Mutating a nanobody against an acetyltransferase

Charged and polar side chains need partners when buried, while oily ones need close-fitting cover. A binder must meet both demands at this site on a GCN5-related N-acetyltransferase from Methanohalobium. All structures and effects on binding here are computed, not measured.

Target: MDSDIRIREATNVDLLSVRLLLSTCFLEMDDVAIDDFIVAETIDRTKIIGIAAEVNQNHPEIHTVAVHPNYRAKGIGSKLVRYILNRQPEQRERIYVHTVAPEFFNKLGFLRADEVYYRGYITMYYPLI

Starting nanobody: QVQLQESGGGLVQAGGSLRLSCAASGGTSSIYIVGWFRQAPGKEREFVAASRVSGGSTYYADSVRGRFTISRDNAKNTVYLEMNSLKPEDTAVYYCAASDIEAKRVDKPILWGFWGQGTQVTVSS

Computed backbone of the complex, before any changes:
């Protein structure tokens, strides 16, 4: 993939595109509002090919990271995560994720928070301080 | 995909000088920031210097300010780190890095998407 993607915050006009990408990835928009998303779009702004969400202001968590199947393995998922990390306020000590793909987040520097969690999900965090 | 290759590391006596080079290739038009980090044994990777591609703003860690200079040669797609007045505490593996986002805090390694393999700098007393 060339470097022709742009990351921005989602707005209400993106709702259909976000829902379609989630559906393509066999995911649902459970407990996440459109305003919680960022989107990766092609530079010509014709397609949304990646998304990620941040939820829970008191215990901040990266919720959904999804990349369109035709655009995977090109660093888009990691760029979405790095965008969320870059926007965190200076006093933020850490941010969390609950994932079935711990190796992806481990490569980004996330650490396991607990040894025991729900079936298939592992709690991880990134130490910002 | 951007690839970074460091060179110029070696052994130097305290008070000496050394120039590191980092050749960049592969899709470099999407890079916003280039820079250098270093990692001493048993320590975390720490920021050394950065230069924004647009505007040319430069940034330095306090421990190297006034002694190290970052510069770029756009024709060669090369980033340099000129290191003067070297001290034994400068001993580390030095990594070239580049970011494909406009990182607000250049000193955070997580915000840098591309890394070289590192070059050893050893400063003897």
């Amino acid at each position: 993939m060339d470097s022709d993607i742009r990351i921005r915050e989602a707005t209400n006009v993106d709702l259909l595109s976000v829902r379609l990408l989630l559906s393509t990835c066999f995911l649902e928009m459970d407990d996440v509002a459109i305003d919680d998303f960022i989107v990766a779009e092609t530079i010509d702004r014709t397609k949304i090919i990646g998304i990620a969400a941040e939820v829970n202001q008191n215990h901040p968590e990266i919720h959904t990271v999804a990349v369109h199947p035709n655009y995977r393995a090109k660093g888009i998922g990691s760029k979405l995560v790095r965008y969320i990390l870059n926007r965190q306020p200076e006093q933020r000590e850490r941010i969390y994720v609950h994932t079935v793909a711990p190796e992806f987040f481990n490569k980004l520097g996330f650490l396991r928070a607990d040894e025991v969690y729900y079936r298939g999900y592992i709690t991880m965090y990134y130490p910002l301080i | 995909q951007v690839q970074l290759q460091e060179s110029g590391g070696g052994l130097v006596q305290a008070g000496g000088s050394l120039r590191l080079s980092c050749a960049a290739s592969g899709g470099t038009s999407s890079i916003y920031i280039v820079g250098w980090f270093r990692q001493a044994p048993g320590k975390e990777r720490e920021f050394v210097a950065a230069s924004r591609v647009s505007g040319g703003s430069t940034y330095y860690a306090d421990s190297v300010r006034g002694r190290f200079t970052i510069s770029r040669d756009n024709a060669k797609n090369t980033v340099y780190l000129e290191m003067n007045s070297l001290k034994p505490e400068d001993t580390a593996v030095y990594y070239c890095a580049a970011s494909d986002i406009e990182a607000k805090r250049v000193d955070k390694p997580i915000l840098w998407g591309f890394w070289g393999q590192g070059t050893q700098v050893t400063v003897s007393s």

Numbering is sequential along each chain, not by an antibody scheme. The nanobody initially engages through its CDR3 loop, spanning a target helix that carries Lys79, Arg82, Leu85 and Asn86. Mutations are always in the nanobody, and each variant is compared with the reference, the best design so far.

What do valine in place of Ile101 and phenylalanine in place of Arg105 do to affinity?

Prediction: They lower it, and no reliable pose emerges. Ile101 lies against target Lys79, Arg82 and Asn86, while Arg105 hydrogen-bonds to the target's Gln88 backbone. Valine has less reach and phenylalanine cannot make that bond, so either could be responsible.

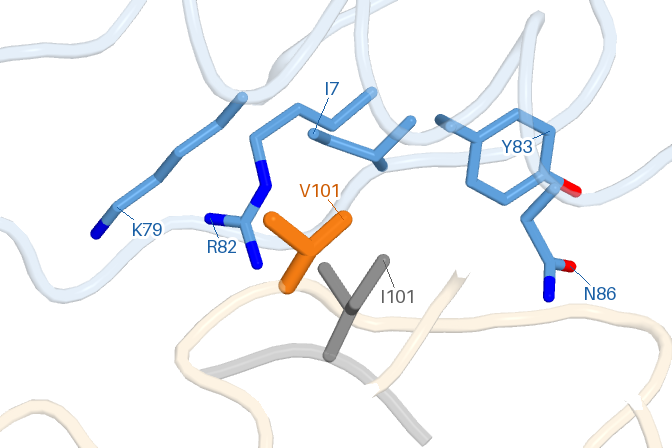
Valine in place of Ile101 near target Lys79, Arg82 and Asn86, with the old side chain gray, the new orange and target residues blue. These views use one predicted model apiece and draw its polar contacts as dashes; the text goes by what most predictions agree on, which may be fewer bonds.

Would I regret ordering valine in place of Ile110 with proline in place of Gly113?

Prediction: No, binding improves, and this becomes the reference. Val110 keeps isoleucine's contacts with target Leu85, Leu108 and Tyr126 and adds a backbone hydrogen bond to Arg82. Pro113 rests on that arginine, which glycine only grazes, and may stiffen the loop. The gain comes despite nanobody Asp100 losing its salt bridge to Arg82.

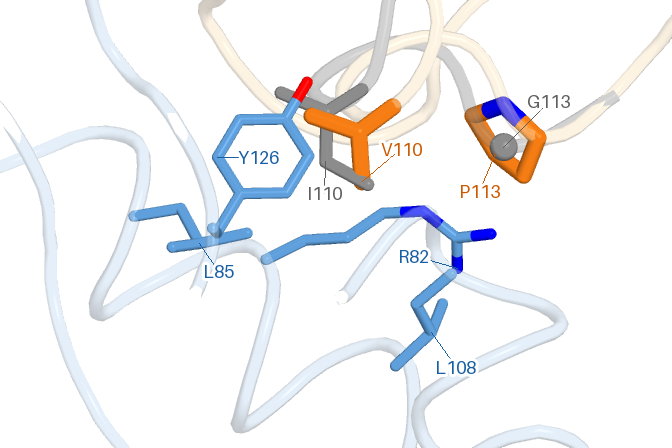
Valine in place of Ile110 and proline in place of Gly113, with target Arg82, Leu85, Leu108 and Tyr126.

Which way does binding move with tyrosines in place of Glu102 and Lys104?

Prediction: Sharply downward, with no dependable pose. Both original residues hydrogen-bond through their backbones to target Asn86, and Lys104 also leans on it. Bulky rings may disturb the loop shape those bonds require.

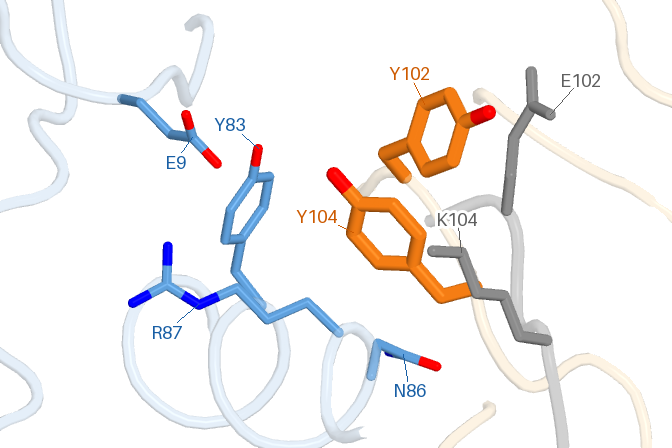
Tyrosines in place of Glu102 and Lys104, with target Tyr83, Asn86 and Arg87.

How does affinity respond to tyrosine in place of Ser30 and valine in place of Ala103?

Prediction: It rises, and both mutations join the reference. In CDR1, Tyr30 reaches target Ser3, whereas serine has no lasting contact. Val103, like alanine, only brushes target Asn86, and nanobody Leu111 gains contact with target Leu85. Neither mutation can be credited alone.

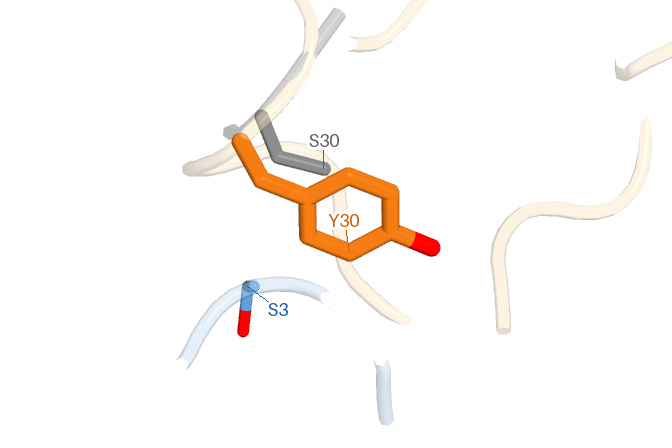
Tyrosine in place of Ser30, with target Ser3.

Is tyrosine in place of Ile101 with leucine in place of Pro113 an order I would regret?

Prediction: Probably; binding worsens. Leu113 still covers target Arg82, but Tyr101 merely skims Arg82 and Asn86 and loses Lys79. A flat ring seems to fit less well than isoleucine here, though losing proline may also matter.

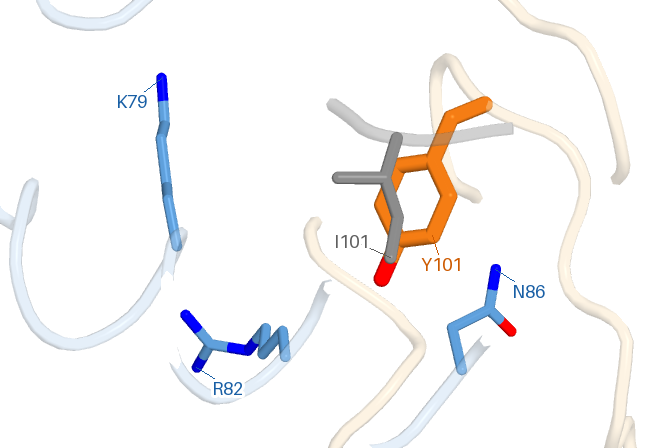
Tyrosine in place of Ile101, with target Lys79, Arg82 and Asn86.

In which direction do serine in place of Tyr30 and aspartate in place of Glu102 shift binding?

Prediction: Neither, appreciably, so the reference stands. Ser30 gives up target Ser3, suggesting that contact is dispensable. Asp102 keeps the hydrogen bond to target Asn86, which uses its backbone and need not depend on side-chain length.

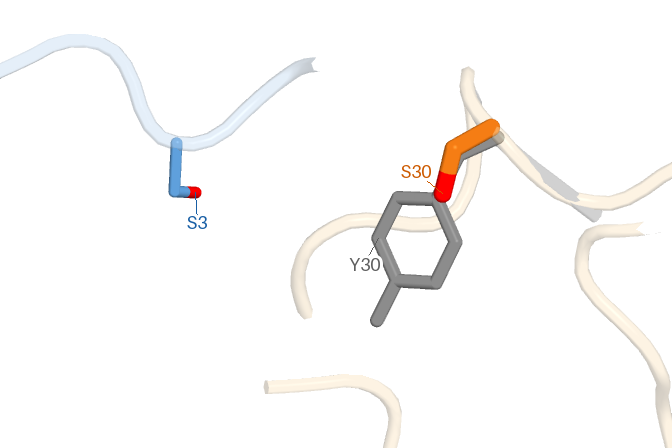
Serine in place of Tyr30, with target Ser3.

What happens to affinity with leucine in place of Lys104 and valine in place of Arg105?

Prediction: It falls steeply, and the pose becomes uncertain. In the reference, Lys104 holds target Asn86 and Arg105 bonds to the backbone of target Gln88 and Pro89. Shorter, oily side chains probably suit this polar edge poorly.

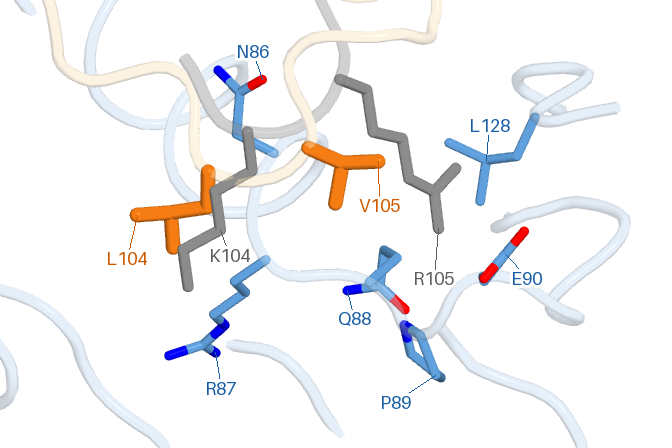
Leucine in place of Lys104 and valine in place of Arg105, with target Asn86, Gln88 and Pro89.

Would I regret tryptophans in place of Gly26 and Val110?

Prediction: Very likely; binding is far worse, with no credible pose. Gly26 has no stable target contact, whereas Val110 nestles against target Leu85 and Tyr126. Tryptophan may be too large for that space.

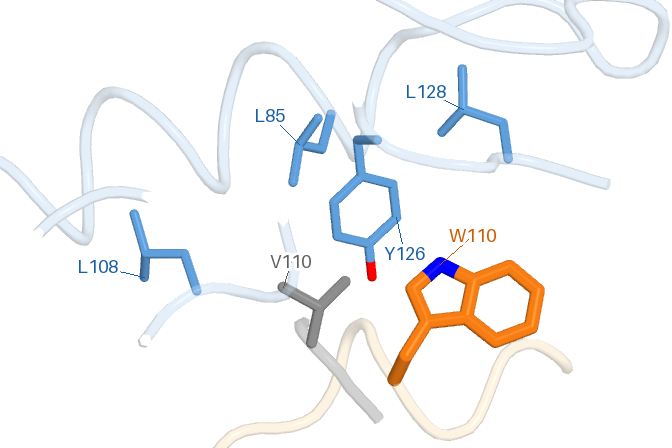
Tryptophan in place of Val110, with target Leu85, Leu108 and Tyr126.

Which way does binding go with serine in place of Asp100 and isoleucine in place of Val103?

Prediction: Far downward, without a trustworthy pose. In the current reference, Asp100 forms salt bridges with target Lys79 and Arg82, while Val103 hardly meets Asn86. Losing the negative charge is the likelier cause.

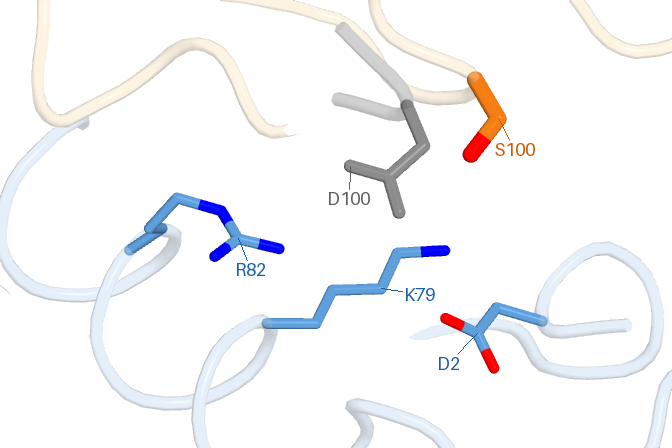
Serine in place of Asp100, overlaid on the reference pose, with target Lys79 and Arg82.

What do glutamate in place of Gly26 and phenylalanine in place of Tyr30 do to affinity?

Prediction: They leave it about unchanged, and the reference stays. Glu26, like glycine, finds no steady partner. Phe30 trades target Ser3 for glancing contact with Asp4 and Ile43, consistent with CDR1 being peripheral.

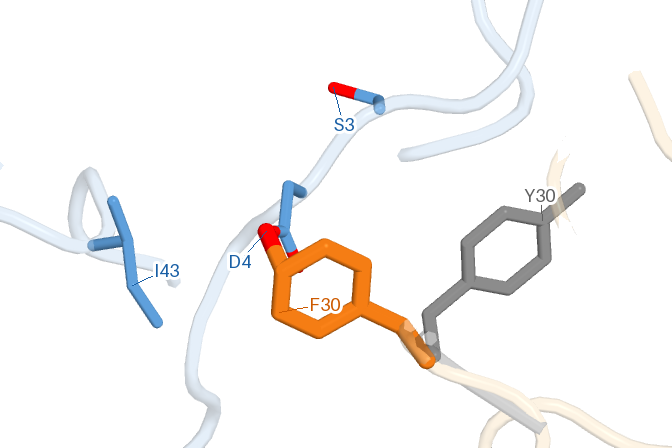
Phenylalanine in place of Tyr30, with target Ser3, Asp4 and Ile43.

Would ordering histidine in place of Arg105 with tyrosine in place of Leu111 be cause for regret?

Prediction: Probably; binding is much worse and no pose is convincing. Histidine may fall short of the target backbone that arginine reaches. Tyrosine may crowd target Arg82, Leu85 and Asn86, against which Leu111 fits.

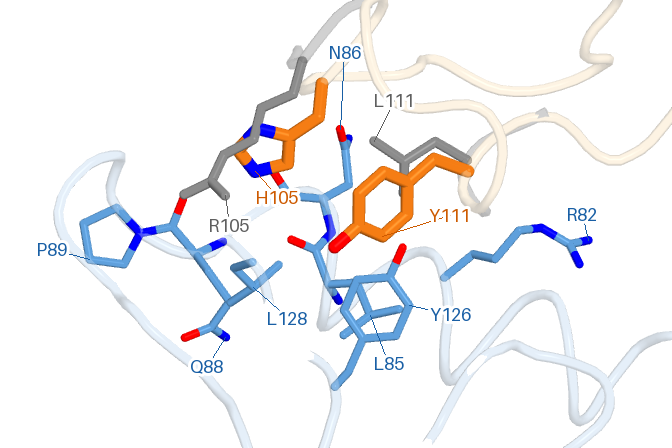
Histidine in place of Arg105 and tyrosine in place of Leu111, overlaid on the reference pose, with target Leu85, Asn86, Gln88 and Pro89.

In which direction does binding move with glycine in place of Tyr30 and glutamate in place of Asp100?

Prediction: Steeply downward, with the pose in doubt. Glutamate keeps the charge that pairs with target Lys79 and Arg82, so its extra length may misplace it. Glycine, besides removing the ring beside target Ser3, could also loosen CDR1.

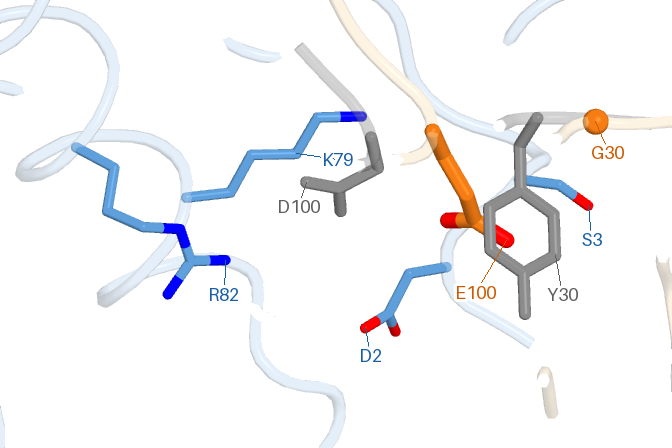
Glycine in place of Tyr30 and glutamate in place of Asp100, overlaid on the reference pose, with target Ser3, Lys79 and Arg82.

How do lysine in place of Tyr30 and isoleucine in place of Val110 affect affinity?

Prediction: They lower it. Lys30 only grazes target Ser3 and Asp4. Ile110 keeps target Leu85 and Tyr126, adding Leu108, Phe110 and a backbone bond to Arg82. These richer contacts do not explain the decline.

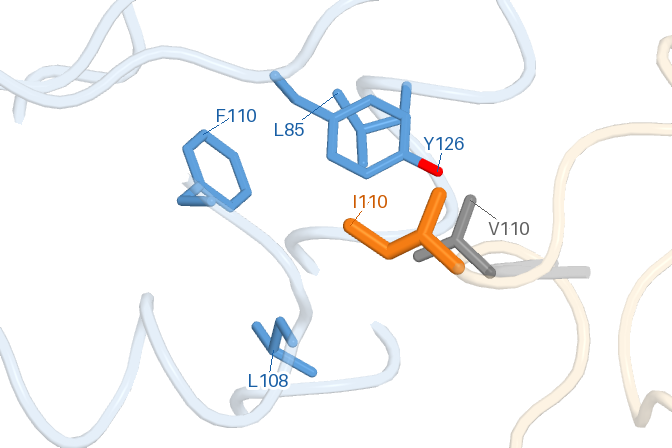
Isoleucine in place of Val110, with target Leu85, Leu108, Phe110 and Tyr126.

Would I regret tyrosine in place of Lys104 with glutamine in place of Pro113?

Prediction: Very likely; binding drops greatly, leaving no reliable pose. Tyrosine again may unsettle the hold on target Asn86, while glutamine removes the rigid ring lying on target Arg82.

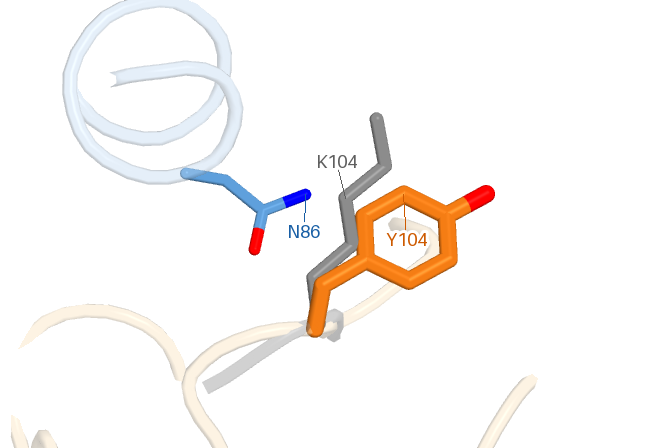
Tyrosine in place of Lys104, with target Asn86.

Which way do serine in place of Tyr30 and valine in place of Ile101 move binding?

Prediction: Strongly downward. Ser30 just brushes target Ser3 and Lys79, and Val101 keeps Lys79 and Arg82 but loses Asn86. The pose shifts, breaking the bonds from nanobody Glu102 and Lys104 to Asn86. Since Ser30 is tolerated in an earlier variant, valine's shorter reach is the likelier cause.

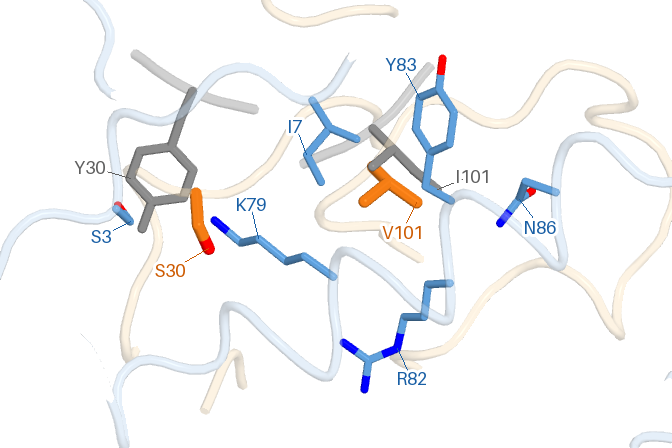
Serine in place of Tyr30 and valine in place of Ile101, with target Ser3, Lys79, Arg82 and Asn86.

What do leucine in place of Ser29 and serine in place of Asp100 do to affinity?

Prediction: They lower it greatly, and no pose is dependable. Ser29 has no regular target contact, so suspicion again falls on removing the charge facing target Lys79 and Arg82.

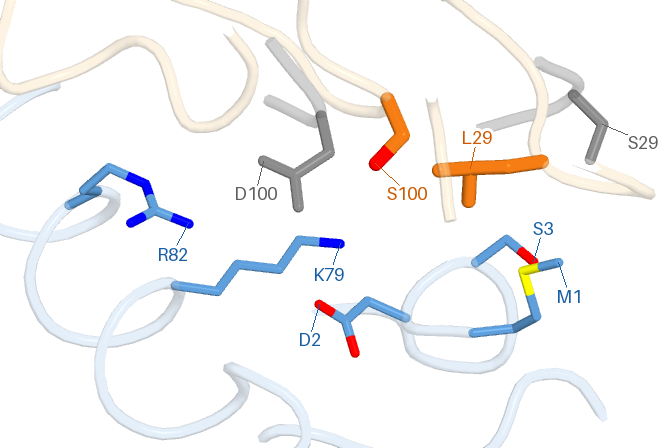
Leucine in place of Ser29 and serine in place of Asp100, overlaid on the reference pose, with target Ser3, Lys79 and Arg82.

Is phenylalanine in place of Asp100 with arginine in place of Leu111 an order I would regret?

Prediction: Probably; binding is far worse, with no settled pose. Phenylalanine cannot form aspartate's salt bridges, and arginine would put positive charge beside target Arg82 and oily Leu85.

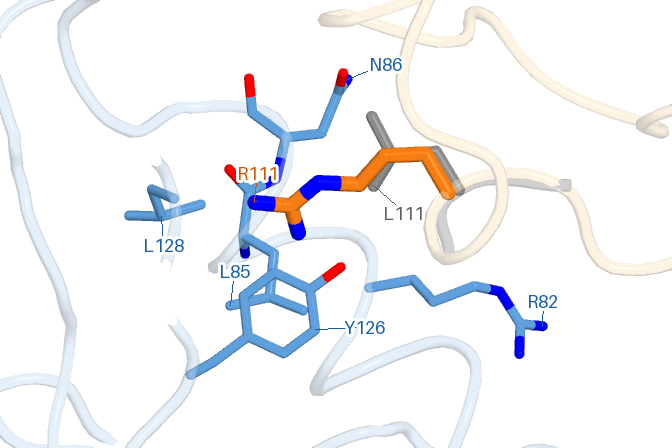
Arginine in place of Leu111, overlaid on the reference pose, with target Arg82, Leu85 and Asn86.

In which direction does binding shift with aspartate in place of Glu102 and methionine in place of Lys108?

Prediction: Upward, making this the reference. Asp102 retains the backbone bond to target Asn86. Met108 exchanges lysine's hydrogen bond to the target's Leu128 backbone for packing against Tyr126, and nanobody Arg105 switches from Gln88 and Pro89 to that backbone. Asp102 appears in an earlier neutral pair, so methionine's flexible, oily chain plausibly helps, though it is not tested alone.

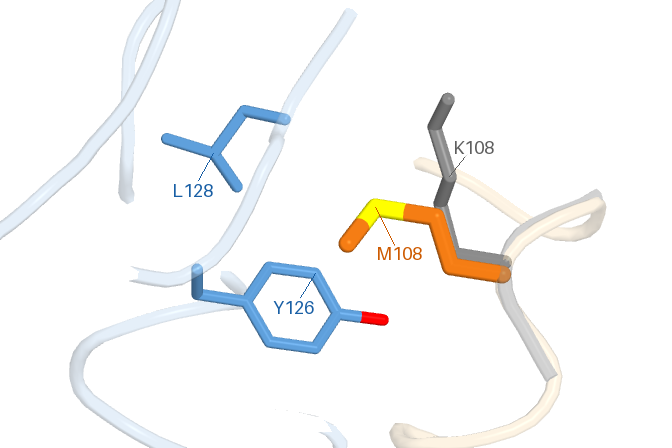
Methionine in place of Lys108, with target Tyr126 and Leu128.

This last reference is the best overall, carrying Tyr30, Asp102, Val103, Met108, Val110 and Pro113. It is predicted to bind far better than the start, with moderate confidence in its interface.

Final nanobody: QVQLQESGGGLVQAGGSLRLSCAASGGTSYIYIVGWFRQAPGKEREFVAASRVSGGSTYYADSVRGRFTISRDNAKNTVYLEMNSLKPEDTAVYYCAASDIDVKRVDMPVLWPFWGQGTQVTVSS

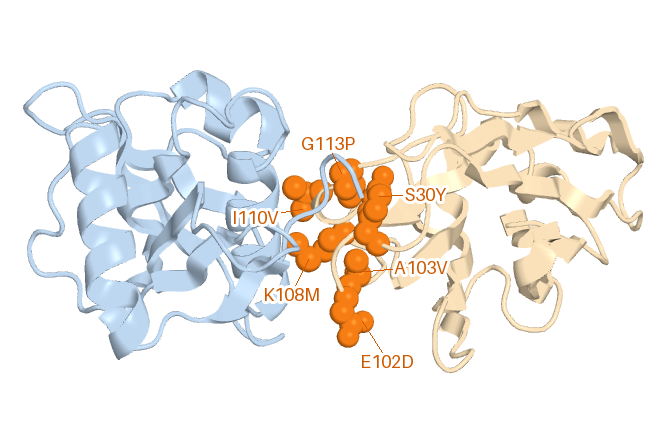
The final complex, with the target pale blue, the nanobody pale orange and mutated side chains as orange spheres.

For this target, the predictions favor a CDR3 with aspartate at 100 facing target Lys79, isoleucine at 101 along the helix, and proline at 113 on target Arg82. They favor an acidic residue at 102 and lysine at 104, both bonding through their backbones to target Asn86, and arginine at 105 reaching target backbone. Moderately sized hydrophobic residues, Met108, Val110 and Leu111, cover the patch around target Leu85 and Tyr126.

Because mutations come in pairs, individual preferences remain inferences. The predictions argue against replacing Asp100, even with glutamate, shortening Ile101, losing the long basic side chains at 104 and 105, or putting aromatic rings at 101, 102, 110 or 111.